# Fitting a minibinder to ALG13

The binder covers a largely helical surface of ALG13, a UDP-N-acetylglucosamine transferase subunit from Parabasalia. Methionines, leucines and alanines make up much of this patch, with charged side chains and a loop alongside. The binder is a helical protein of 67 residues.

Target sequence: MGKTIVVTVGSTHFDALIKIIDSEEFINEAKKQGYDNIIAQIGAFEGEIKNLKNYQKYMKPNEMKESFAKADLVIGHAGAGTIMEVMALGKPLIVVVNDILMENHQTELASRLKEEGIITMSTTKQFMETFKQGNFDGHKLTMNAAPFVHKMDVYFQG

Starting binder: MFEELIEILAEAAEVSEEAEPLVELLRALREGDIEGMLEILERYKRKNPEIERYVEKMRRVIERARR

Predicted starting complex, target first:
Amino acid sequence: MGKTIVVTVGSTHFDALIKIIDSEEFINEAKKQGYDNIIAQIGAFEGEIKNLKNYQKYMKPNEMKESFAKADLVIGHAGAGTIMEVMALGKPLIVVVNDILMENHQTELASRLKEEGIITMSTTKQFMETFKQGNFDGHKLTMNAAPFVHKMDVYFQG
Amino acid sequence: MFEELIEILAEAAEVSEEAEPLVELLRALREGDIEGMLEILERYKRKNPEIERYVEKMRRVIERARR
Repeated sequence: MGKTIVVTVGSTHFDALIKIIDSEEFINEAKKQGYDNIIAQIGAFEGEIKNLKNYQKYMKPNEMKESFAKADLVIGHAGAGTIMEVMALGKPLIVVVNDILMENHQTELASRLKEEGIITMSTTKQFMETFKQGNFDGHKLTMNAAPFVHKMDVYFQG
Repeated sequence: MFEELIEILAEAAEVSEEAEPLVELLRALREGDIEGMLEILERYKRKNPEIERYVEKMRRVIERARR
């Protein structure tokens, strides 16, 4: 029954997002949507965590990979590596950007993928409204080529 | 091999300075175009020599896929 949200800001400093996911409002809404488990990488956050039960500042690459594999939804910063890894795993992703407009490659990547309908994009100010709308399974990378999927099955050995 | 593709994509993205090639890689992955992914990475190594090891990893993936 319980689904898993993985939140990550990498090793960056994204206090606004961390405060939102540590809020009672977010955690209660997540439970309402069926997300009973939240695993958070909070990065350089220096404030007090009050409500999250499973968090750490940094994760080793294997820990992060295992967390993403468990995820039914990923909420992440606009880090390009995070975006690419989550997309390659075919997981639903909400990319949250700061409310201050940033014109860099990371914002551009998220915008391009949102235009293709394979991620959800929000800001810190609009995040709770975005999250309450739900329906994130429709915004993920889905493989188009049946031959590719069959070939990968042969090589991965399950 | 799929885990290796994921690692190649994520690690190459950490050294990338441009969004367009990353979008190209995801489009190629979606279509199962592994050789196209290599071509994109080859283009990138000209701007960032650190990509060379990911080019080598991608070549090994392609060799296995041809068998």

All structures and outcomes here are model predictions, untested by experiment.

Binder helices 1 and 2 make most of the starting contacts. Each round mutates the running best and is compared with it.

## Round 1: E14I, E17Q and A65Y

E14I, E17Q and A65Y together are predicted to impair binding. In helix 1, isoleucine 14 still rests on target G81 but cannot make glutamate's hydrogen bond to its backbone. Loop residue 17 loses a faint contact with target H105, while the binder's new Y65, in helix 4, reaches target F156. Contacts also shift elsewhere, so the lost bond is only one possible cause. The starting design stays.

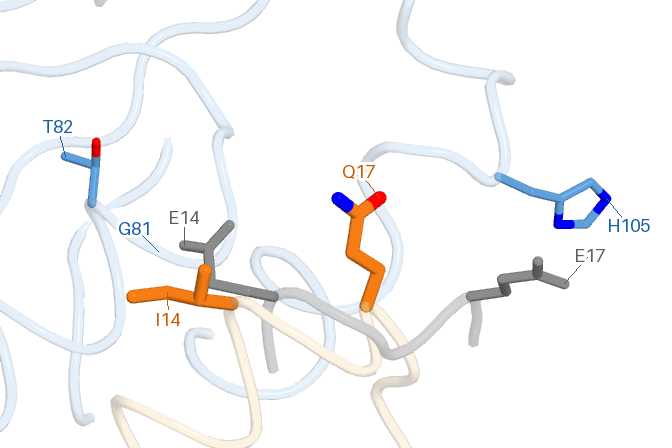
E14I and E17Q near target G81, T82 and H105, with old side chains gray, new ones orange and target residues blue. Dashes in these pictures mark polar contacts in a single prediction; some don't hold up in repeat predictions, and the text doesn't count them.

## Round 2: A10L and E18S

With A10L and E18S, the modelled interaction gets much weaker, and no reliable binding arrangement emerges. Binder A10 lies against target E85, where leucine may be too bulky. Loop residue E18 has no lasting target contact to lose. Neither mutation is kept.

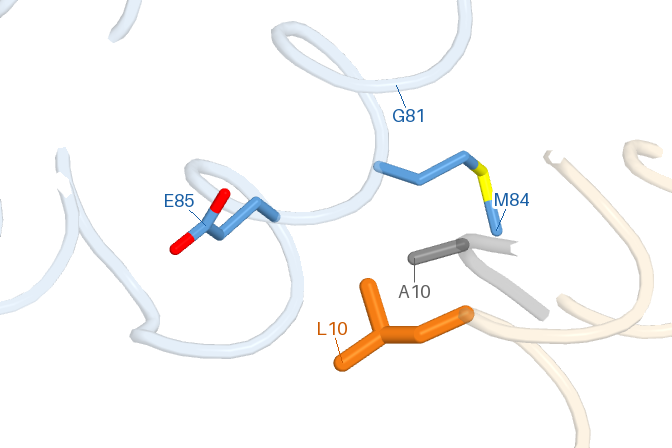
A10L beside target G81, M84 and E85.

## Round 3: F2Y, E20D and R30Q

Predicted affinity increases with F2Y, E20D and R30Q. Binder F2 lay against target M143; the tyrosine contacts F148 instead, and its hydroxyl allows a hydrogen bond to the A88 backbone. In helix 2, D20 preserves the salt bridge to target R112.

Binder Q30 keeps arginine's contact with target L141 and its backbone-to-backbone hydrogen bond with N144, while adding packing on M143 and a hydrogen bond to the T142 backbone. The new bonds plausibly help, though no mutation is isolated. All three enter the running best.

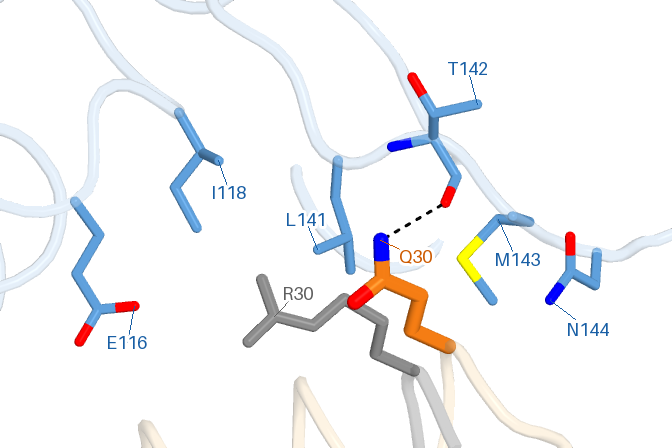
R30Q beside target L141, T142, M143 and N144.

## Round 4: E17Q and Q30R

The pair E17Q and Q30R is disfavored by the calculation. Arginine 30 retains target L141 but loses the M143 contact and the hydrogen bonds to T142 and N144. Binder L26 also leaves L141. This suggests glutamine suits the target loop better, although residue 17 again loses its faint H105 contact and may contribute. The running best stands.

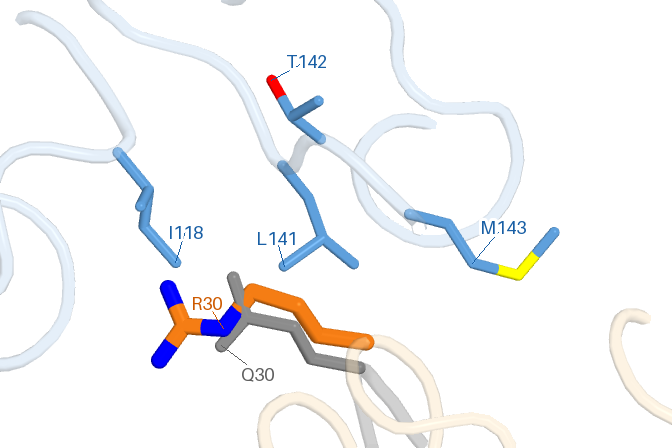
Q30R with target I118, L141, T142 and M143.

## Round 5: L5Y and L9N

L5Y with L9N is predicted to be strongly deleterious, leaving the binder's placement uncertain. Both helix 1 leucines only graze the target, L5 at M152 and L9 at M84 and A88. Such light contacts hardly explain the loss; the leucines may also support the binder's own fold. Both are retained.

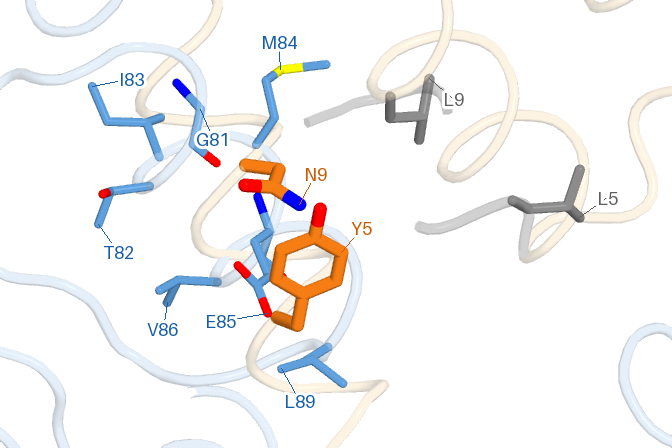
L5Y and L9N overlaid on the earlier pose, near target G81, M84, E85 and L89.

## Round 6: E3S, L5Q and L9F

Combining E3S, L5Q and L9F sharply decreases predicted affinity, with no dependable model of the complex. Serine cannot reproduce binder E3's salt bridge to target K65. Glutamine makes position 5 polar, and phenylalanine keeps position 9 hydrophobic but changes its size and shape. Any of these could matter, and all are discarded.

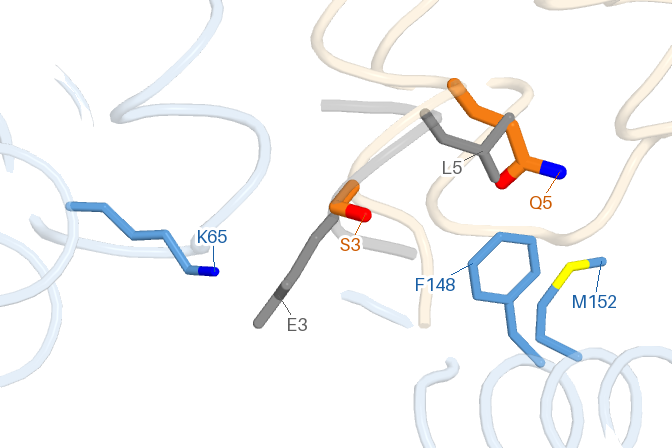
E3S and L5Q overlaid on the earlier pose, with target K65, F148 and M152.

## Round 7: E18S and R64Y

After E18S and R64Y, the modelled interaction gets weaker. Residue 18 remains free of the target. In helix 4, tyrosine 64 exchanges arginine's glancing contact with target F156 for packing on V154 and Y155, and binder V61 also reaches Y155. Meanwhile binder L26 loses target L141, so the peripheral gains may come at the expense of the central fit. The running best is unchanged.

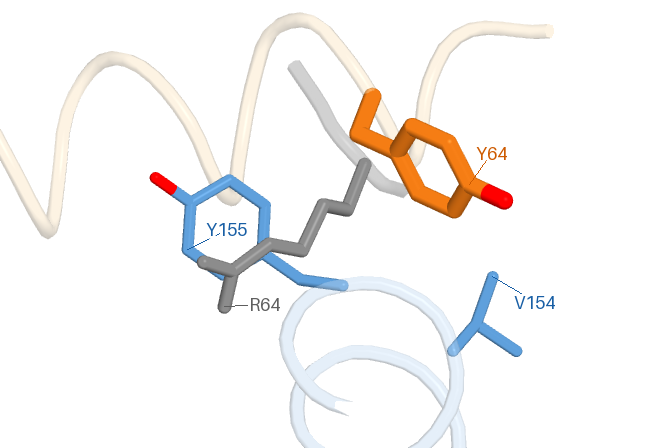
R64Y beside target V154 and Y155, with the old binder overlaid on the new pose.

## Round 8: E3A, D20G and L26D

E3A, D20G and L26D are predicted to impair binding severely, and the binder finds no convincing position. The first two remove the acids that pair with target K65 and R112. The third puts a charge where leucine nestles among target M84, M87, L113 and L141. Burying a carboxylate there is probably costly, though its share is unknown. None is adopted.

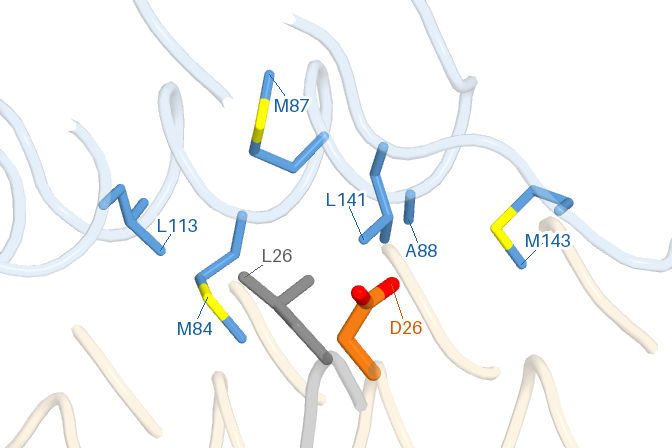
L26D overlaid on the earlier pose, among target M84, M87, L113 and L141.

## Round 9: A10L and A19Y

The combination of A10L and A19Y is strongly disfavored by the calculation and yields no trustworthy arrangement. Binder A10 now sits against target G81, and A19, in helix 2, against E108 and L109. Alanine lets helices approach closely, so larger side chains may hold them apart. Both alanines stay.

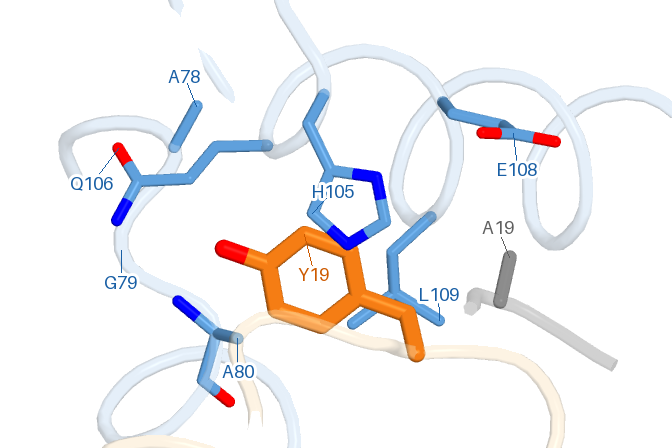
A19Y overlaid on the earlier pose, near target A80, H105, E108 and L109.

## Round 10: L9R and E14A

Predicted affinity decreases steeply with L9R and E14A, and the docking becomes uncertain. Arginine brings a charge near the target's nonpolar M84 and A88, while alanine trims the side chain that rests on G81. The misplaced charge is a plausible cause, but the effects cannot be separated. The variant is dropped.

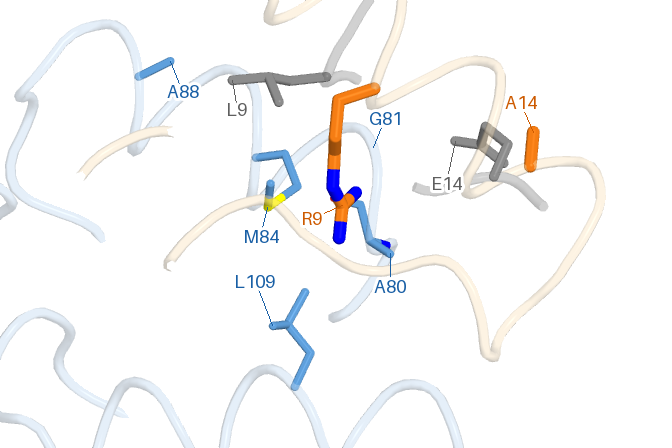
L9R and E14A overlaid on the earlier pose, with target G81, M84 and A88.

## Round 11: V23I, Q30M and R64F

V23I, Q30M and R64F are predicted to be deleterious as a set. In helix 2, isoleucine 23 adds target L109 to valine's contact with R112, while phenylalanine 64 makes no lasting target contact. Methionine 30 keeps only L141, losing M143 and the hydrogen bonds to T142 and N144. As in round 4, losing glutamine's hold on the loop accompanies a poorer prediction. The running best stays.

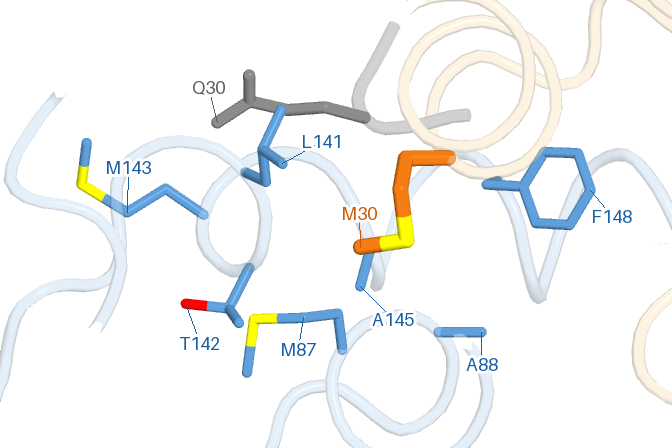
Q30M near target L141, T142, M143 and F148.

## Round 12: E17D and L26R

The modelled interaction gets far weaker with E17D and L26R, and no placement is reliable. Binder E17 only brushes target H105, making L26 the likelier source. Variants with either charge at position 26 have now fared badly, consistent with its hydrophobic surroundings. Neither mutation is kept.

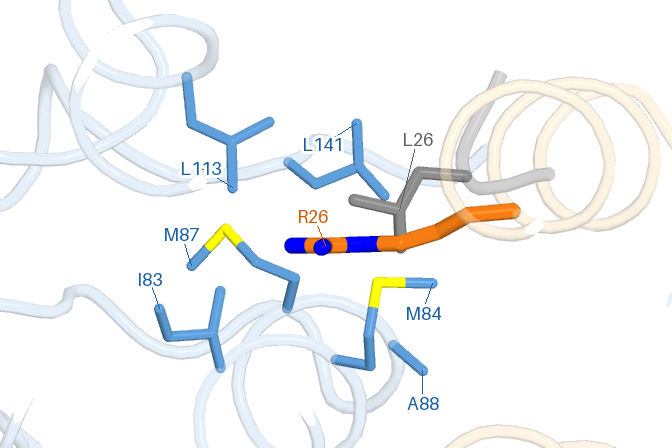
L26R overlaid on the earlier pose, among target M84, M87, L113 and L141.

## Round 13: E3I and E18R

E3I together with E18R decreases predicted affinity. Isoleucine 3 still touches target K65 but cannot form glutamate's salt bridge, and residue 18 again makes no lasting contact. The missing charge pair is the simplest interpretation. Both glutamates remain.

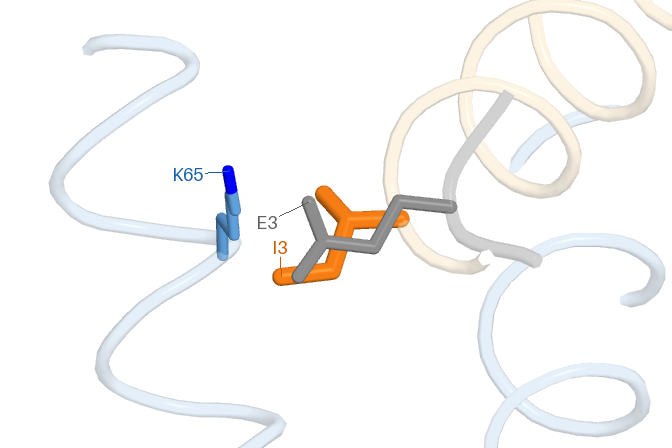
E3I beside target K65.

## Round 14: E14D and R27Y

E14D and R27Y are predicted to improve binding. Binder E14 only packs on target G81 in the running best, whereas the shorter aspartate hydrogen-bonds to its backbone. In helix 2, tyrosine 27 replaces arginine's salt bridge to target E116 with a hydrogen bond and adds packing on I118. Its hydroxyl and ring seem suited to this mixed polar and nonpolar spot. Either mutation could drive the gain, and both are carried forward.

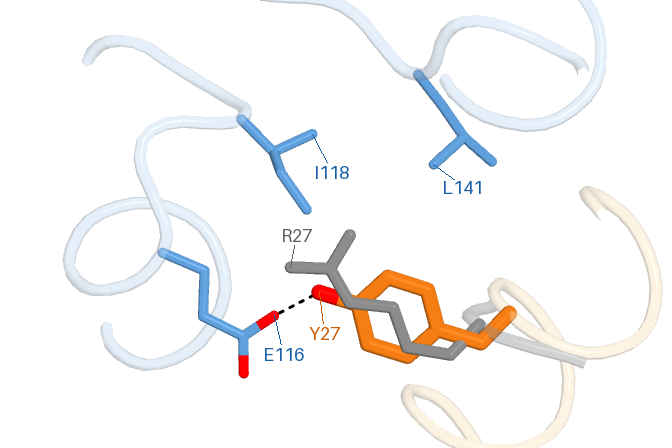
R27Y with target E116, I118 and L141.

## Round 15: L9A, A19R and L29E

With L9A, A19R and L29E, the modelled interaction gets much weaker, and the binder docks differently. Residue 9 loses its light contact with target M84, and residue 19 leaves E108 and L109. Binder L29, in helix 2, lay against target A88 and M143; the glutamate merely skims A80. Added charge and lost hydrophobic surface probably undermine the original fit. The running best stands.

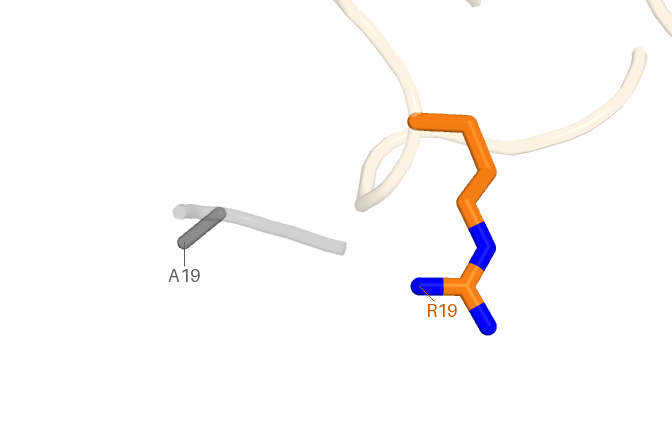
A19R with the old binder overlaid on the new pose and no target residue near enough to draw.

## Round 16: E31D, K47R and K57R

The set E31D, K47R and K57R is favored by the calculation. Aspartate 31, in helix 2, preserves the hydrogen bond to target N144. Residues 47 and 57, in helices 3 and 4, have no lasting target contact before or after. Elsewhere, binder E7 regains a salt bridge to target K65, and binder D20 no longer sits close to the like-charged target E108. The benefit may therefore be indirect. All three join the running best.

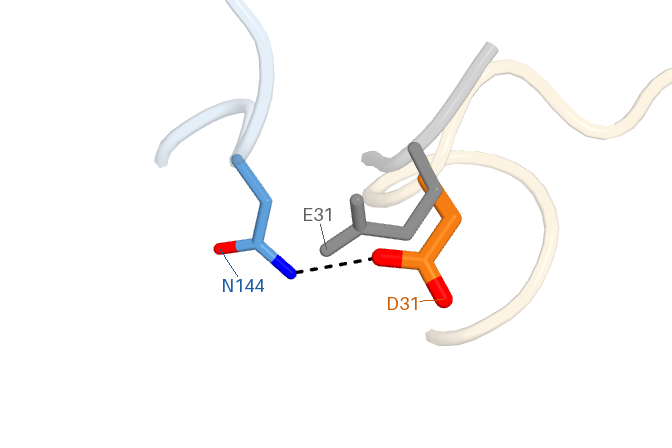
E31D beside target N144.

## Round 17: L9D and Q30H

L9D and Q30H are predicted to be highly deleterious, with no credible placement on the target. Aspartate puts a charge where binder L9 rests on target M84. Histidine's rigid ring may be unable to reproduce glutamine's hydrogen bond to the T142 backbone. Their separate costs are unknown, and neither is kept.

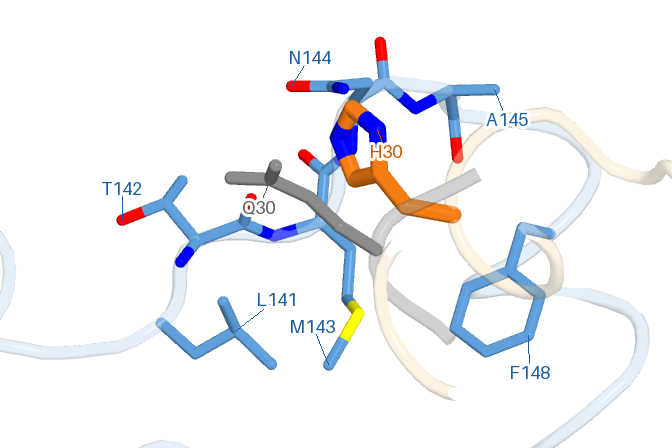
Q30H overlaid on the earlier pose, beside target L141, T142, M143 and N144.

## The final design

The overall best comes from round 16 and carries F2Y, E14D, E20D, R27Y, R30Q, E31D, K47R and K57R. Its interface is modelled with confidence, and its predicted binding is much stronger than the starting design's.

Final binder: MYEELIEILAEAADVSEEADPLVELLYALQDGDIEGMLEILERYKRRNPEIERYVERMRRVIERARR

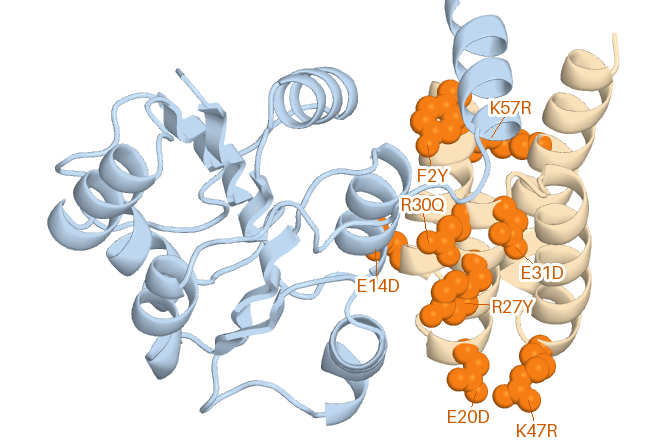
The final complex, with the target pale blue, the binder pale orange and side chains that differ from the start as orange spheres.

## What this target wants

Because mutations came in groups, individual preferences are inferences. The predictions favor a hydrophobic center, with binder I6, L9, L22, L26 and L29 covering target M84, M87, A88, L109 and L113. They also favor keeping alanine at binder positions 10 and 19, close against the target's helices.

Around this center, the favored side chains make specific polar contacts. Binder Y2, D14 and Q30 hydrogen-bond to the target backbone at A88, G81 and T142, respectively. Binder Y27 engages target E116 and I118, and D31 meets N144. Acids on helix 1 suit target K65, and an acid at binder position 20 suits R112.

The calculations disfavor variants that put charge at binder positions 9, 26 or 29, add bulk at 10 or 19, remove the acid at 3, or replace Q30. Every variant replacing L9, even with another hydrophobic residue, fares far worse in prediction. Variants adding aromatic residues to helix 4 bring no predicted gain, even when they make new contacts.